The surface this binder covers is made mostly of loops, with a little helix, and presents a patch of aromatic and aliphatic side chains alongside several acidic ones. It belongs to a MIP18 family-like domain-containing protein from Balneolaceae, and the sequence shown may be one domain of that protein. The binder is a 116-residue nanobody (VHH). All structures and outcomes here are computed rather than measured, so real binding may differ.

Target sequence: MDSTPIDRRTIVRQLRDVIDPELGVNIVDLGLVYNILIGDDKVVLEYTVTTPGCPMRRYLQQEIEKALESIEEIDNYEAKIVWEPEWNVDMIKDDVEFFAHPPPQQRV

Starting nanobody: QLQLVESGGGLVQAGGSMRLSCAASGTGDIVFIGWHRQAPGKQRELVAKIFKGRISYDDSVKGRFTISRDNTKNTVYLQMNSLKVEDTAVYYCAAFVFVPGLSLYWGQGTQVTVSS

Computed backbone of the complex, before any changes:
């Protein structure tokens, strides 16, 4: 019997704060989050990137880990990159708000 | 690899019309293309877009501006009617393009000045 208080919606909400800095879109709306596996002792997040050669892989890994660590109910987690299915543009959410998080500013 | 070049800007009197063009050259599948503008002292804002075949507009331009695409010329247009002084800005086109991996491209901008 699983009695963990962890809510999938809380995890998704925190992941919406993880922004691809070159695109200015959160990873949930980009369709980069494939699975959230809530087990007895561990949360496993399976995610991907838009291309295998993405230079932002380590940055995204770190930001995802920070988002999971911010959730008090999560004692143990693993965030792992997966390659199946291959990401494609149809995975971007239809209601995405482009530029909700403006790309690097030209000034300020 | 994509290049975006805007043209069609200039000076126009309030109440007038103007058509901007954004010519795309290069390779890749355009996933999103849209027009943005930046008025003096303001943040850059999305004006009109085409995404997954759907067109949408900012409320401030709805009914006055029309975005369209000519696939044979690989060109996107912004028809601006009933222009107001408040529409004065540098207008940029931007595209998200898939050439494995998703990338954002910006044009250089074209100035639109609406005089009263």
């Amino acid at each position: 019997m699983d009695s963990t208080p962890i809510d999938r919606r809380t995890i998704v909400r925190q992941l919406r704060d993880v922004i691809d800095p070159e695109l200015g879109v959160n990873i949930v709306d980009l369709g980069l989050v494939y699975n959230i596996l809530i087990g007895d002792d561990k949360v496993v997040l399976e995610y991907t990137v838009t291309t295998p050669g993405c230079p932002m892989r380590r940055y995204l890994q770190q930001e995802i880990e920070k988002a999971l660590e911010s959730i008090e109910e999560i004692d143990n987690y693993e965030a792992k990159i997966v390659w199946e299915p291959e990401w494609n543009v149809d995975m971007i959410k239809d209601d995405v708000e482009f530029f909700a998080h403006p790309p690097p500013q030209q000034r300020v | 690899q994509l290049q975006l070049v805007e043209s069609g800007g200039g000076l126009v009197q309030a109440g007038g019309s103007m058509r901007l063009s954004c010519a795309a050259s290069g390779t890749g599948d355009i996933v999103f293309i849209g027009w943005h503008r930046q008025a003096p002292g303001k943040q850059r804002e999305l004006v009109a877009k085409i995404f997954k075949g759907r067109i949408s507009y900012d409320d401030s331009v709805k009914g006055r501006f029309t975005i369209s695409r000519d696939n044979t010329k690989n060109t996107v247009y912004l028809q601006m009617n009933s222009l107001k002084v408040e529409d004065t800005a540098v207008y940029y086109c931007a595209a998200f393009v898939f050439v494995p991996g998703l990338s954002l491209y910006w044009g250089q901008g074209t100035q639109v000045t609406v005089s009263s």

Numbering runs sequentially along each chain and follows no antibody scheme. Every mutation is in the binder, and target residues are always identified as such. Each design is compared with the template, meaning the best design so far, beginning with the starting nanobody.

## Design 1: F51L

Problem: F51 in CDR2 rests against target I92, D94, V96 and F98. What happens when F51L replaces its ring with a branched chain?

Solution: The mutation is predicted to be very damaging, and the template stands. No reliable binding arrangement emerges, so new contacts cannot be assigned. Leucine is still hydrophobic but probably lacks the breadth to cover this stretch of the target.

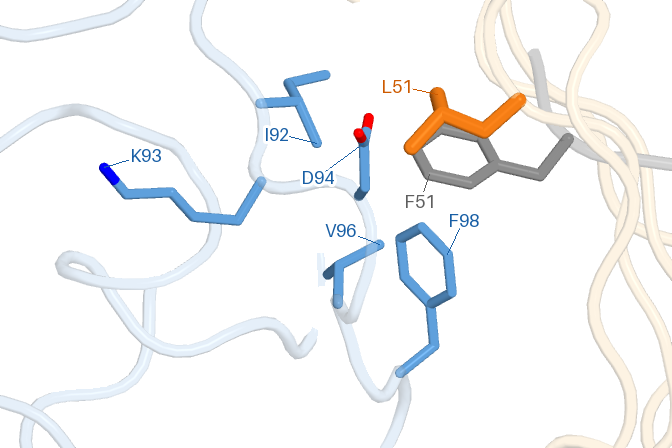
F51L is shown with the old side chain in gray, the new one in orange, and target I92, K93, D94, V96 and F98 in blue. Dashes in these pictures mark polar contacts in a single prediction; the description keeps to bonds found in a majority of the models.

## Design 2: L104A

Problem: L104 in CDR3 contacts target F99. How does the design fare when L104A trims it to a methyl group?

Solution: This is expected to help, and L104A enters the template. Alanine still touches target F99, adds target L23, and forms a backbone hydrogen bond to target E22. A smaller side chain may let the loop settle closer to the surface.

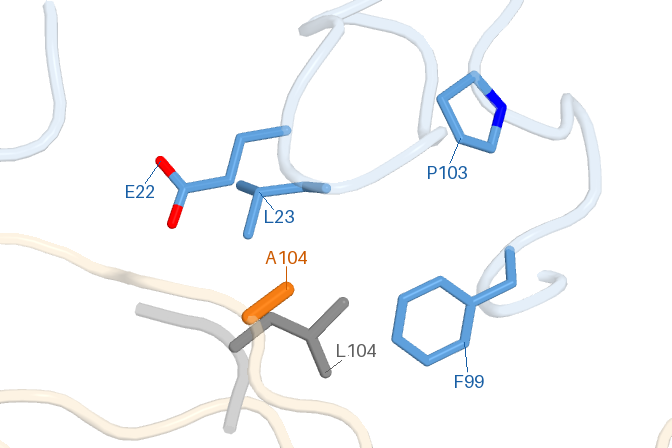
L104A appears beside target E22, L23, F99 and P103.

## Design 3: L102V

Problem: L102 in CDR3 nestles among target L23, T50 and W87, and its backbone hydrogen-bonds to that threonine. What does shortening it with L102V do?

Solution: The calculation strongly disfavors it, so leucine stays. The complex can no longer be modelled with confidence. Valine branches next to the backbone and plausibly cannot reach as far into this hydrophobic site.

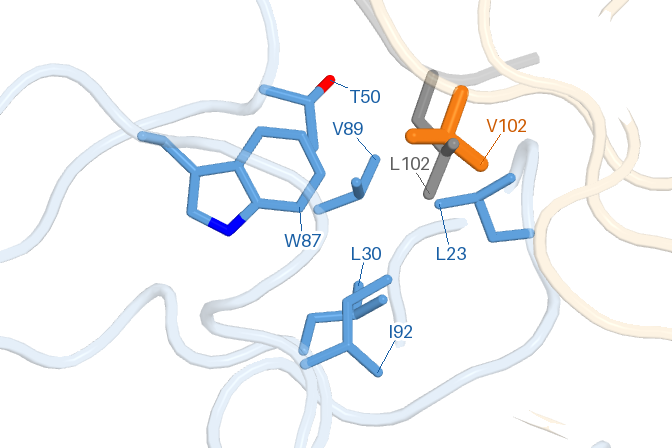
L102V is drawn with target L23, L30, T50, W87, V89 and I92.

## Design 4: S103K

Problem: S103 in CDR3 only grazes target E22 and L23. What comes of placing a positive charge here with S103K?

Solution: Lysine is predicted to be tolerated, with no real gain, and the template is unchanged. It merely brushes target L23 and forms no salt bridge, while the backbone hydrogen bond from binder A104 to target E22 disappears. The added charge apparently finds no steady partner.

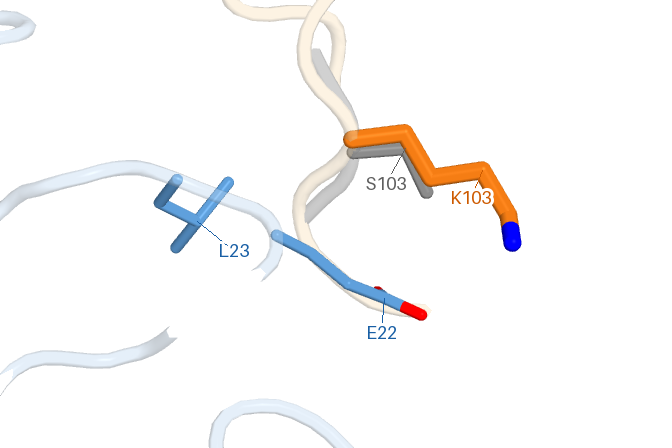
S103K is pictured near target E22 and L23.

## Design 5: K52F

Problem: K52 in CDR2 hydrogen-bonds to the backbone of target D90 and I92 and forms a salt bridge with target D94. How does the aromatic replacement K52F compare?

Solution: It is expected to hurt badly and is set aside. The model finds no dependable placement for the binder. Phenylalanine's side chain offers neither a charge nor a hydrogen bond donor, which probably removes a polar anchor.

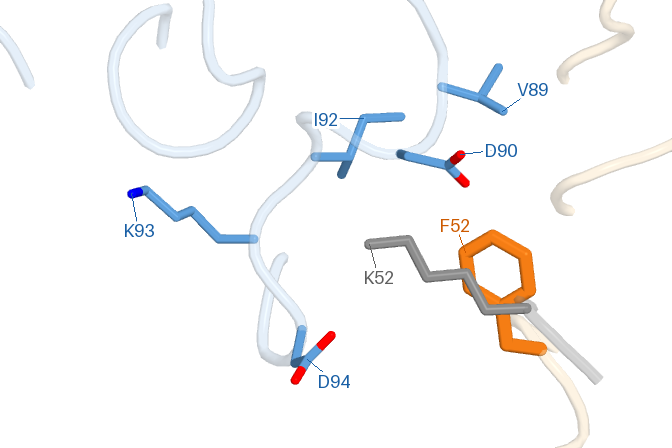
K52F is shown with target V89, D90, I92, K93 and D94.

## Design 6: F96V

Problem: F96 in CDR3 lies against target L23, V25, F98 and F99. What follows when F96V reduces its bulk?

Solution: The calculation strongly favors this design, which becomes the template with F96V+L104A. Valine keeps target L23, F98 and F99 but no longer reaches target V25. The contacts alone do not explain the gain, though the ring may have crowded the site.

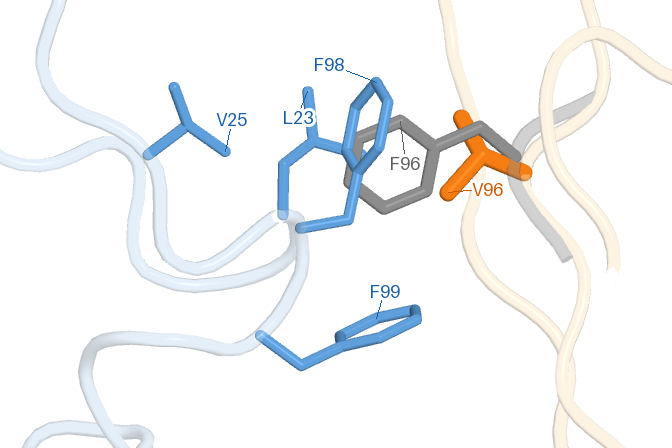
Target L23, V25, F98 and F99 accompany F96V in this view.

## Design 7: A94F

Problem: A94, at the base of CDR3, touches target F99. What is the effect of installing a ring with A94F?

Solution: A94F is predicted to be severely damaging and is dropped. The ring meets target F98 instead, and binder F32, H36 and V96 all lose target F99, although binder W106 picks up target P102. The added bulk seems to displace target F99 from its cradle.

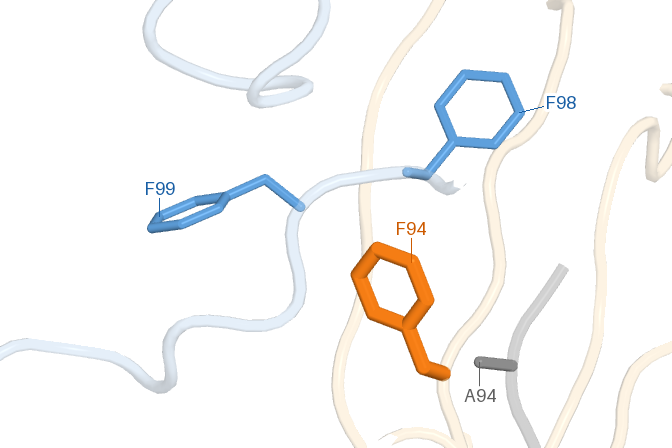
A94F is displayed with target F98 and F99.

## Design 8: K49I

Problem: K49 in CDR2 donates a hydrogen bond to the backbone of target V96. What if K49I makes this position nonpolar?

Solution: The change is expected to hurt, so lysine remains. The binder shifts: I49 meets target F98, binder L46 meets target F98 and F99, and binder S56 also reaches the latter. Meanwhile, binder F32, H36 and A94 lose target F99. The lysine's hydrogen bond may keep the two surfaces aligned.

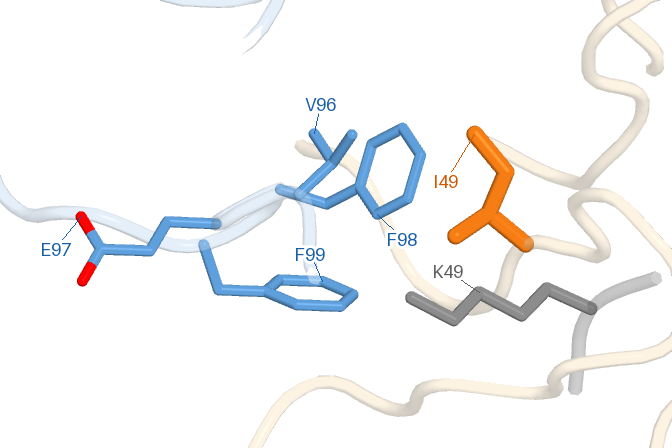
K49I appears with target V96, E97, F98 and F99.

## Design 9: F98L

Problem: The binder's own F98, in CDR3, leans on target W87 and V89. How does the interface respond to F98L?

Solution: The calculation is essentially indifferent, and the template keeps phenylalanine. Leucine makes only glancing contact with target W87. Since reduced packing costs so little, this ring is probably a minor contributor.

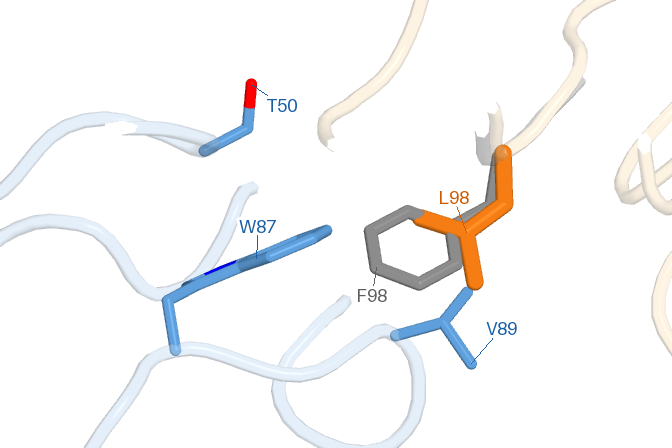
The binder mutation F98L is drawn beside target T50, W87 and V89.

## Design 10: A104V

Problem: In the current template, A104 touches target E22 and F99 and hydrogen-bonds to that glutamate through its backbone. What does the modest enlargement A104V bring?

Solution: Valine is disfavored by the calculation, and alanine is retained. Both packing contacts survive, but the hydrogen bond does not. The branched side chain likely holds the backbone away from its partner.

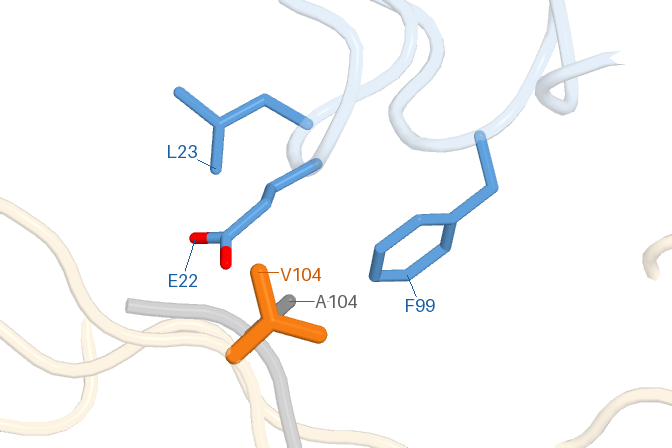
A104V is seen alongside target E22, L23 and F99.

## Design 11: S103R

Problem: S103 still makes only faint contact with target E22 and L23. How does S103R fare at this CDR3 position?

Solution: Arginine is predicted to be advantageous, and the template now carries F96V+S103R+L104A. The new side chain lies against target E22 and forms a salt bridge with it. Its long reach and broad guanidinium group may allow a pairing that lysine, tested on an earlier template, does not achieve.

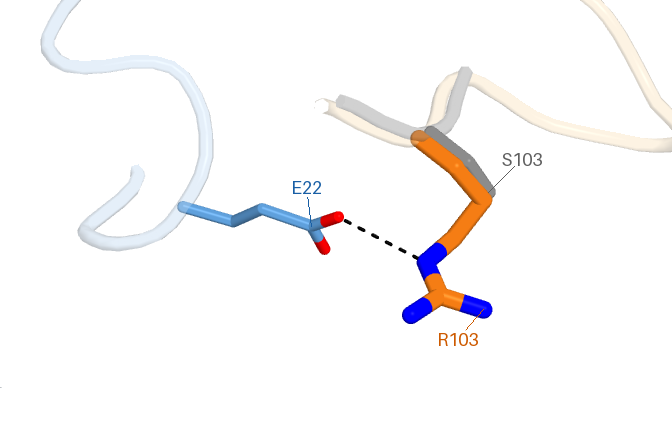
S103R is shown with target E22.

## Design 12: F32W

Problem: F32 in CDR1 sits against target F98 and F99. What difference does the larger ring system of F32W make?

Solution: Tryptophan is expected neither to help nor to hurt, so the template holds. It touches the same target residues, suggesting that there is room for a bigger ring but little more for it to gain.

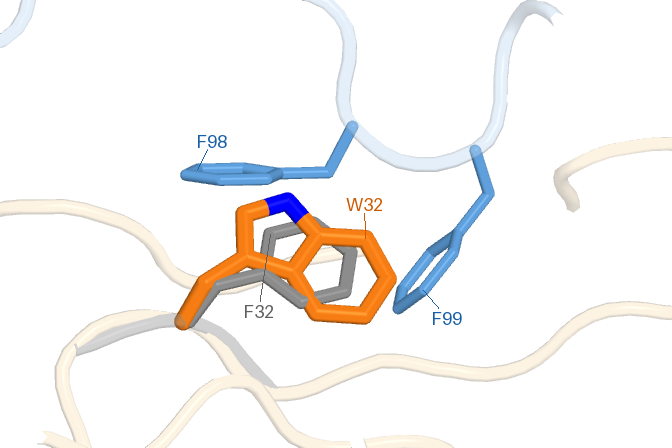
F32W is pictured with target F98 and F99.

## Design 13: A104R

Problem: A104 contacts target E22 and F99, with a backbone hydrogen bond to the former. What results when A104R introduces a long, charged side chain?

Solution: This mutation is predicted to be damaging and is not kept. Arginine hydrogen-bonds to the backbone of target E22, L23, F98 and H101 and touches target L23, F99 and P103. Binder K52 also engages target D90. However, binder V96 loses target L23, and binder L102 loses its packing and hydrogen bond with target T50. Disturbing these CDR3 contacts appears to outweigh the additions.

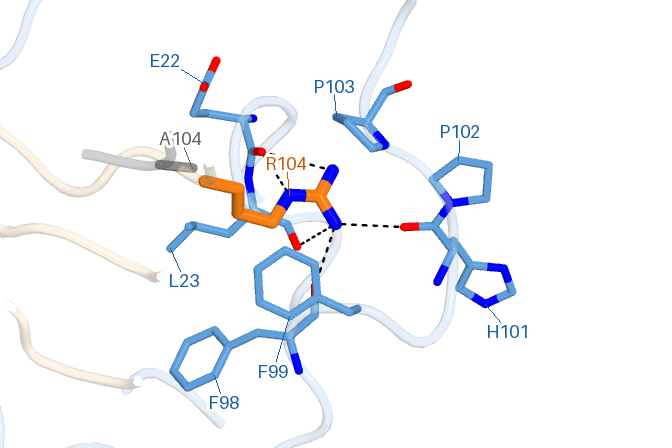
A104R is drawn among target E22, L23, F98, F99, H101, P102 and P103.

## Design 14: R103D

Problem: R103 rests on target E22 and pairs with its charge. What is the consequence of switching to an acid with R103D?

Solution: The calculation disfavors it, leaving arginine in place. Aspartate puts a negative charge near target E22, so repulsion probably replaces attraction. Binder F51 also loses target V96, and binder L102 loses its hydrogen bond to target T50, while binder K52 gains one to the backbone of target D90.

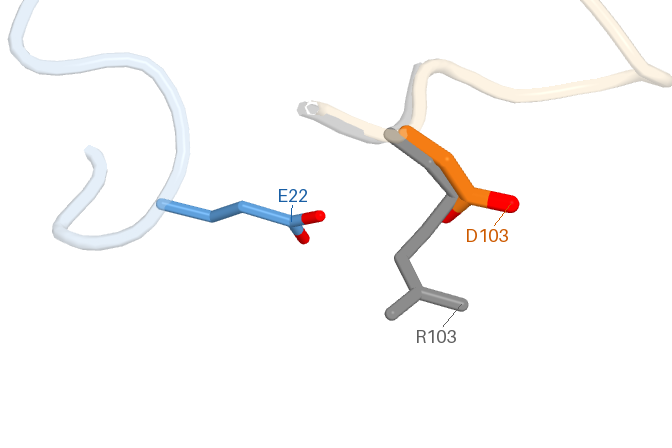
R103D appears next to target E22.

## Design 15: A95L

Problem: A95 in CDR3 scarcely reaches target F99. What happens when A95L lengthens it?

Solution: Leucine is predicted to be tolerated without benefit and is not carried forward. It makes no persistent contact with the target, though binder K52 gains packing against target D94. The side chain at position 95 probably points away from the interface.

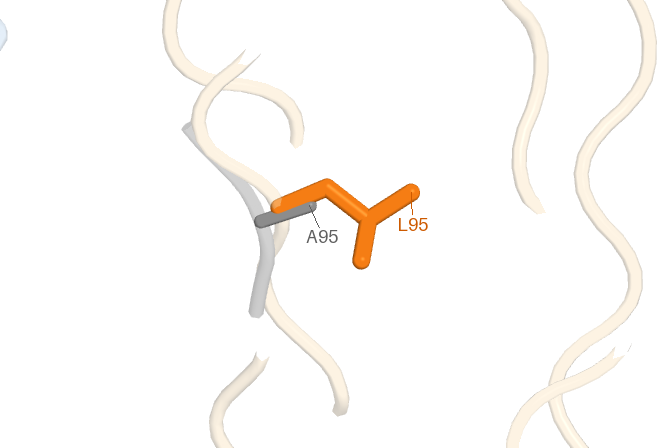
A95L is shown with no target residue near enough to draw.

## Design 16: F32L

Problem: F32 spans target F98 and F99 from CDR1. How does the aliphatic substitution F32L compare?

Solution: Leucine is expected to hurt, and phenylalanine stays. Contact with target F98 persists, but target F99 is lost. The shorter side chain seems unable to bridge both rings as phenylalanine and tryptophan do.

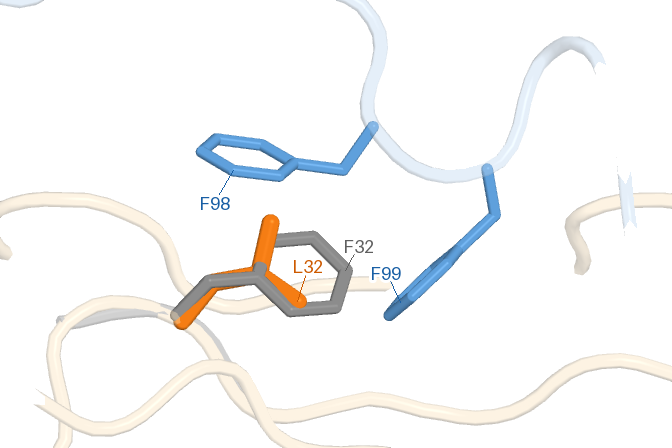
F32L is displayed beside target F98 and F99.

## Design 17: G101H

Problem: G101 in CDR3 skims target T50 and T51. What does giving it a side chain with G101H do?

Solution: G101H is disfavored by the calculation, so glycine remains. Histidine contacts target T51 and P55, and binder K52 gains a hydrogen bond to the backbone of target D90. Neighboring binder L102, however, loses its backbone hydrogen bond to target T50. Glycine may permit the loop shape that this bond requires.

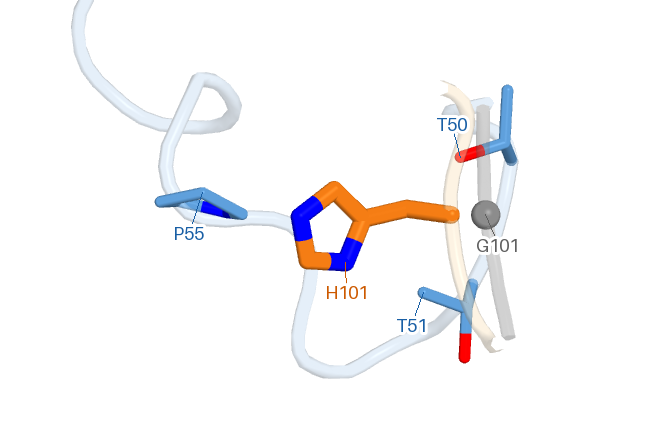
G101H is seen with target T50, T51 and P55.

## Design 18: F32R

Problem: F32 presses its ring against target F98 and F99. What if F32R puts a positively charged side chain there?

Solution: The exchange is predicted to be about neutral, and the template is unchanged. Arginine touches both rings, although binder V31 loses target V89 and binder F51 loses target V96. Its flat guanidinium group can lie against aromatic faces, so reach may matter more here than aromaticity.

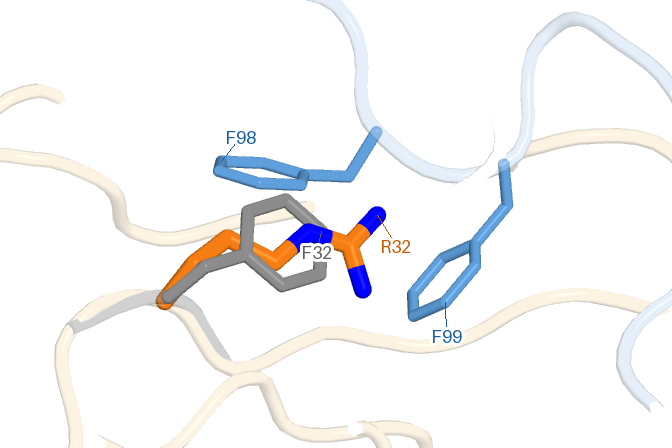
F32R is drawn with target F98 and F99.

## The resulting nanobody

The best design overall is design 11, with F96V+S103R+L104A. The calculation strongly favors it over the starting nanobody, and its interface is predicted with confidence.

Final sequence: QLQLVESGGGLVQAGGSMRLSCAASGTGDIVFIGWHRQAPGKQRELVAKIFKGRISYDDSVKGRFTISRDNTKNTVYLQMNSLKVEDTAVYYCAAVVFVPGLRAYWGQGTQVTVSS

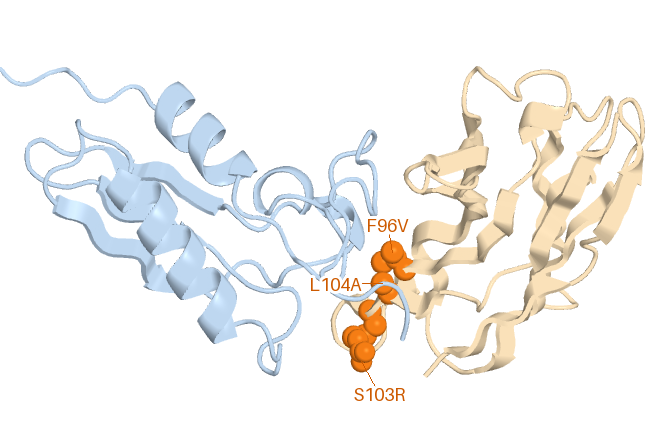
The whole final complex shows the target in pale blue and the binder in pale orange, with the side chains of F96V+S103R+L104A as orange spheres.

## What this target wants from a binder

The predictions favor a close but uncrowded fit around target F98 and F99. On the binder, that means alanine at 94 and 104, valine rather than phenylalanine at 96, and a side chain at 32 that reaches both rings, whether phenylalanine, tryptophan or arginine. Binder F51 and L102 appear to be hydrophobic anchors, since even conservative reductions there carry large predicted costs. Positions 95 and 98 accept leucine with little effect.

Around this core, the predictions favor positive side chains with specific partners: binder K49 with the backbone of target V96, binder K52 with target D94 and the nearby backbone, and binder R103 with target E22. They argue against hydrophobic replacements for those lysines, an acid at 103, and extra bulk at 94, 101 or 104. New contacts are not favored when they come at the expense of the packing around target F99 or the CDR3 backbone hydrogen bond to target T50.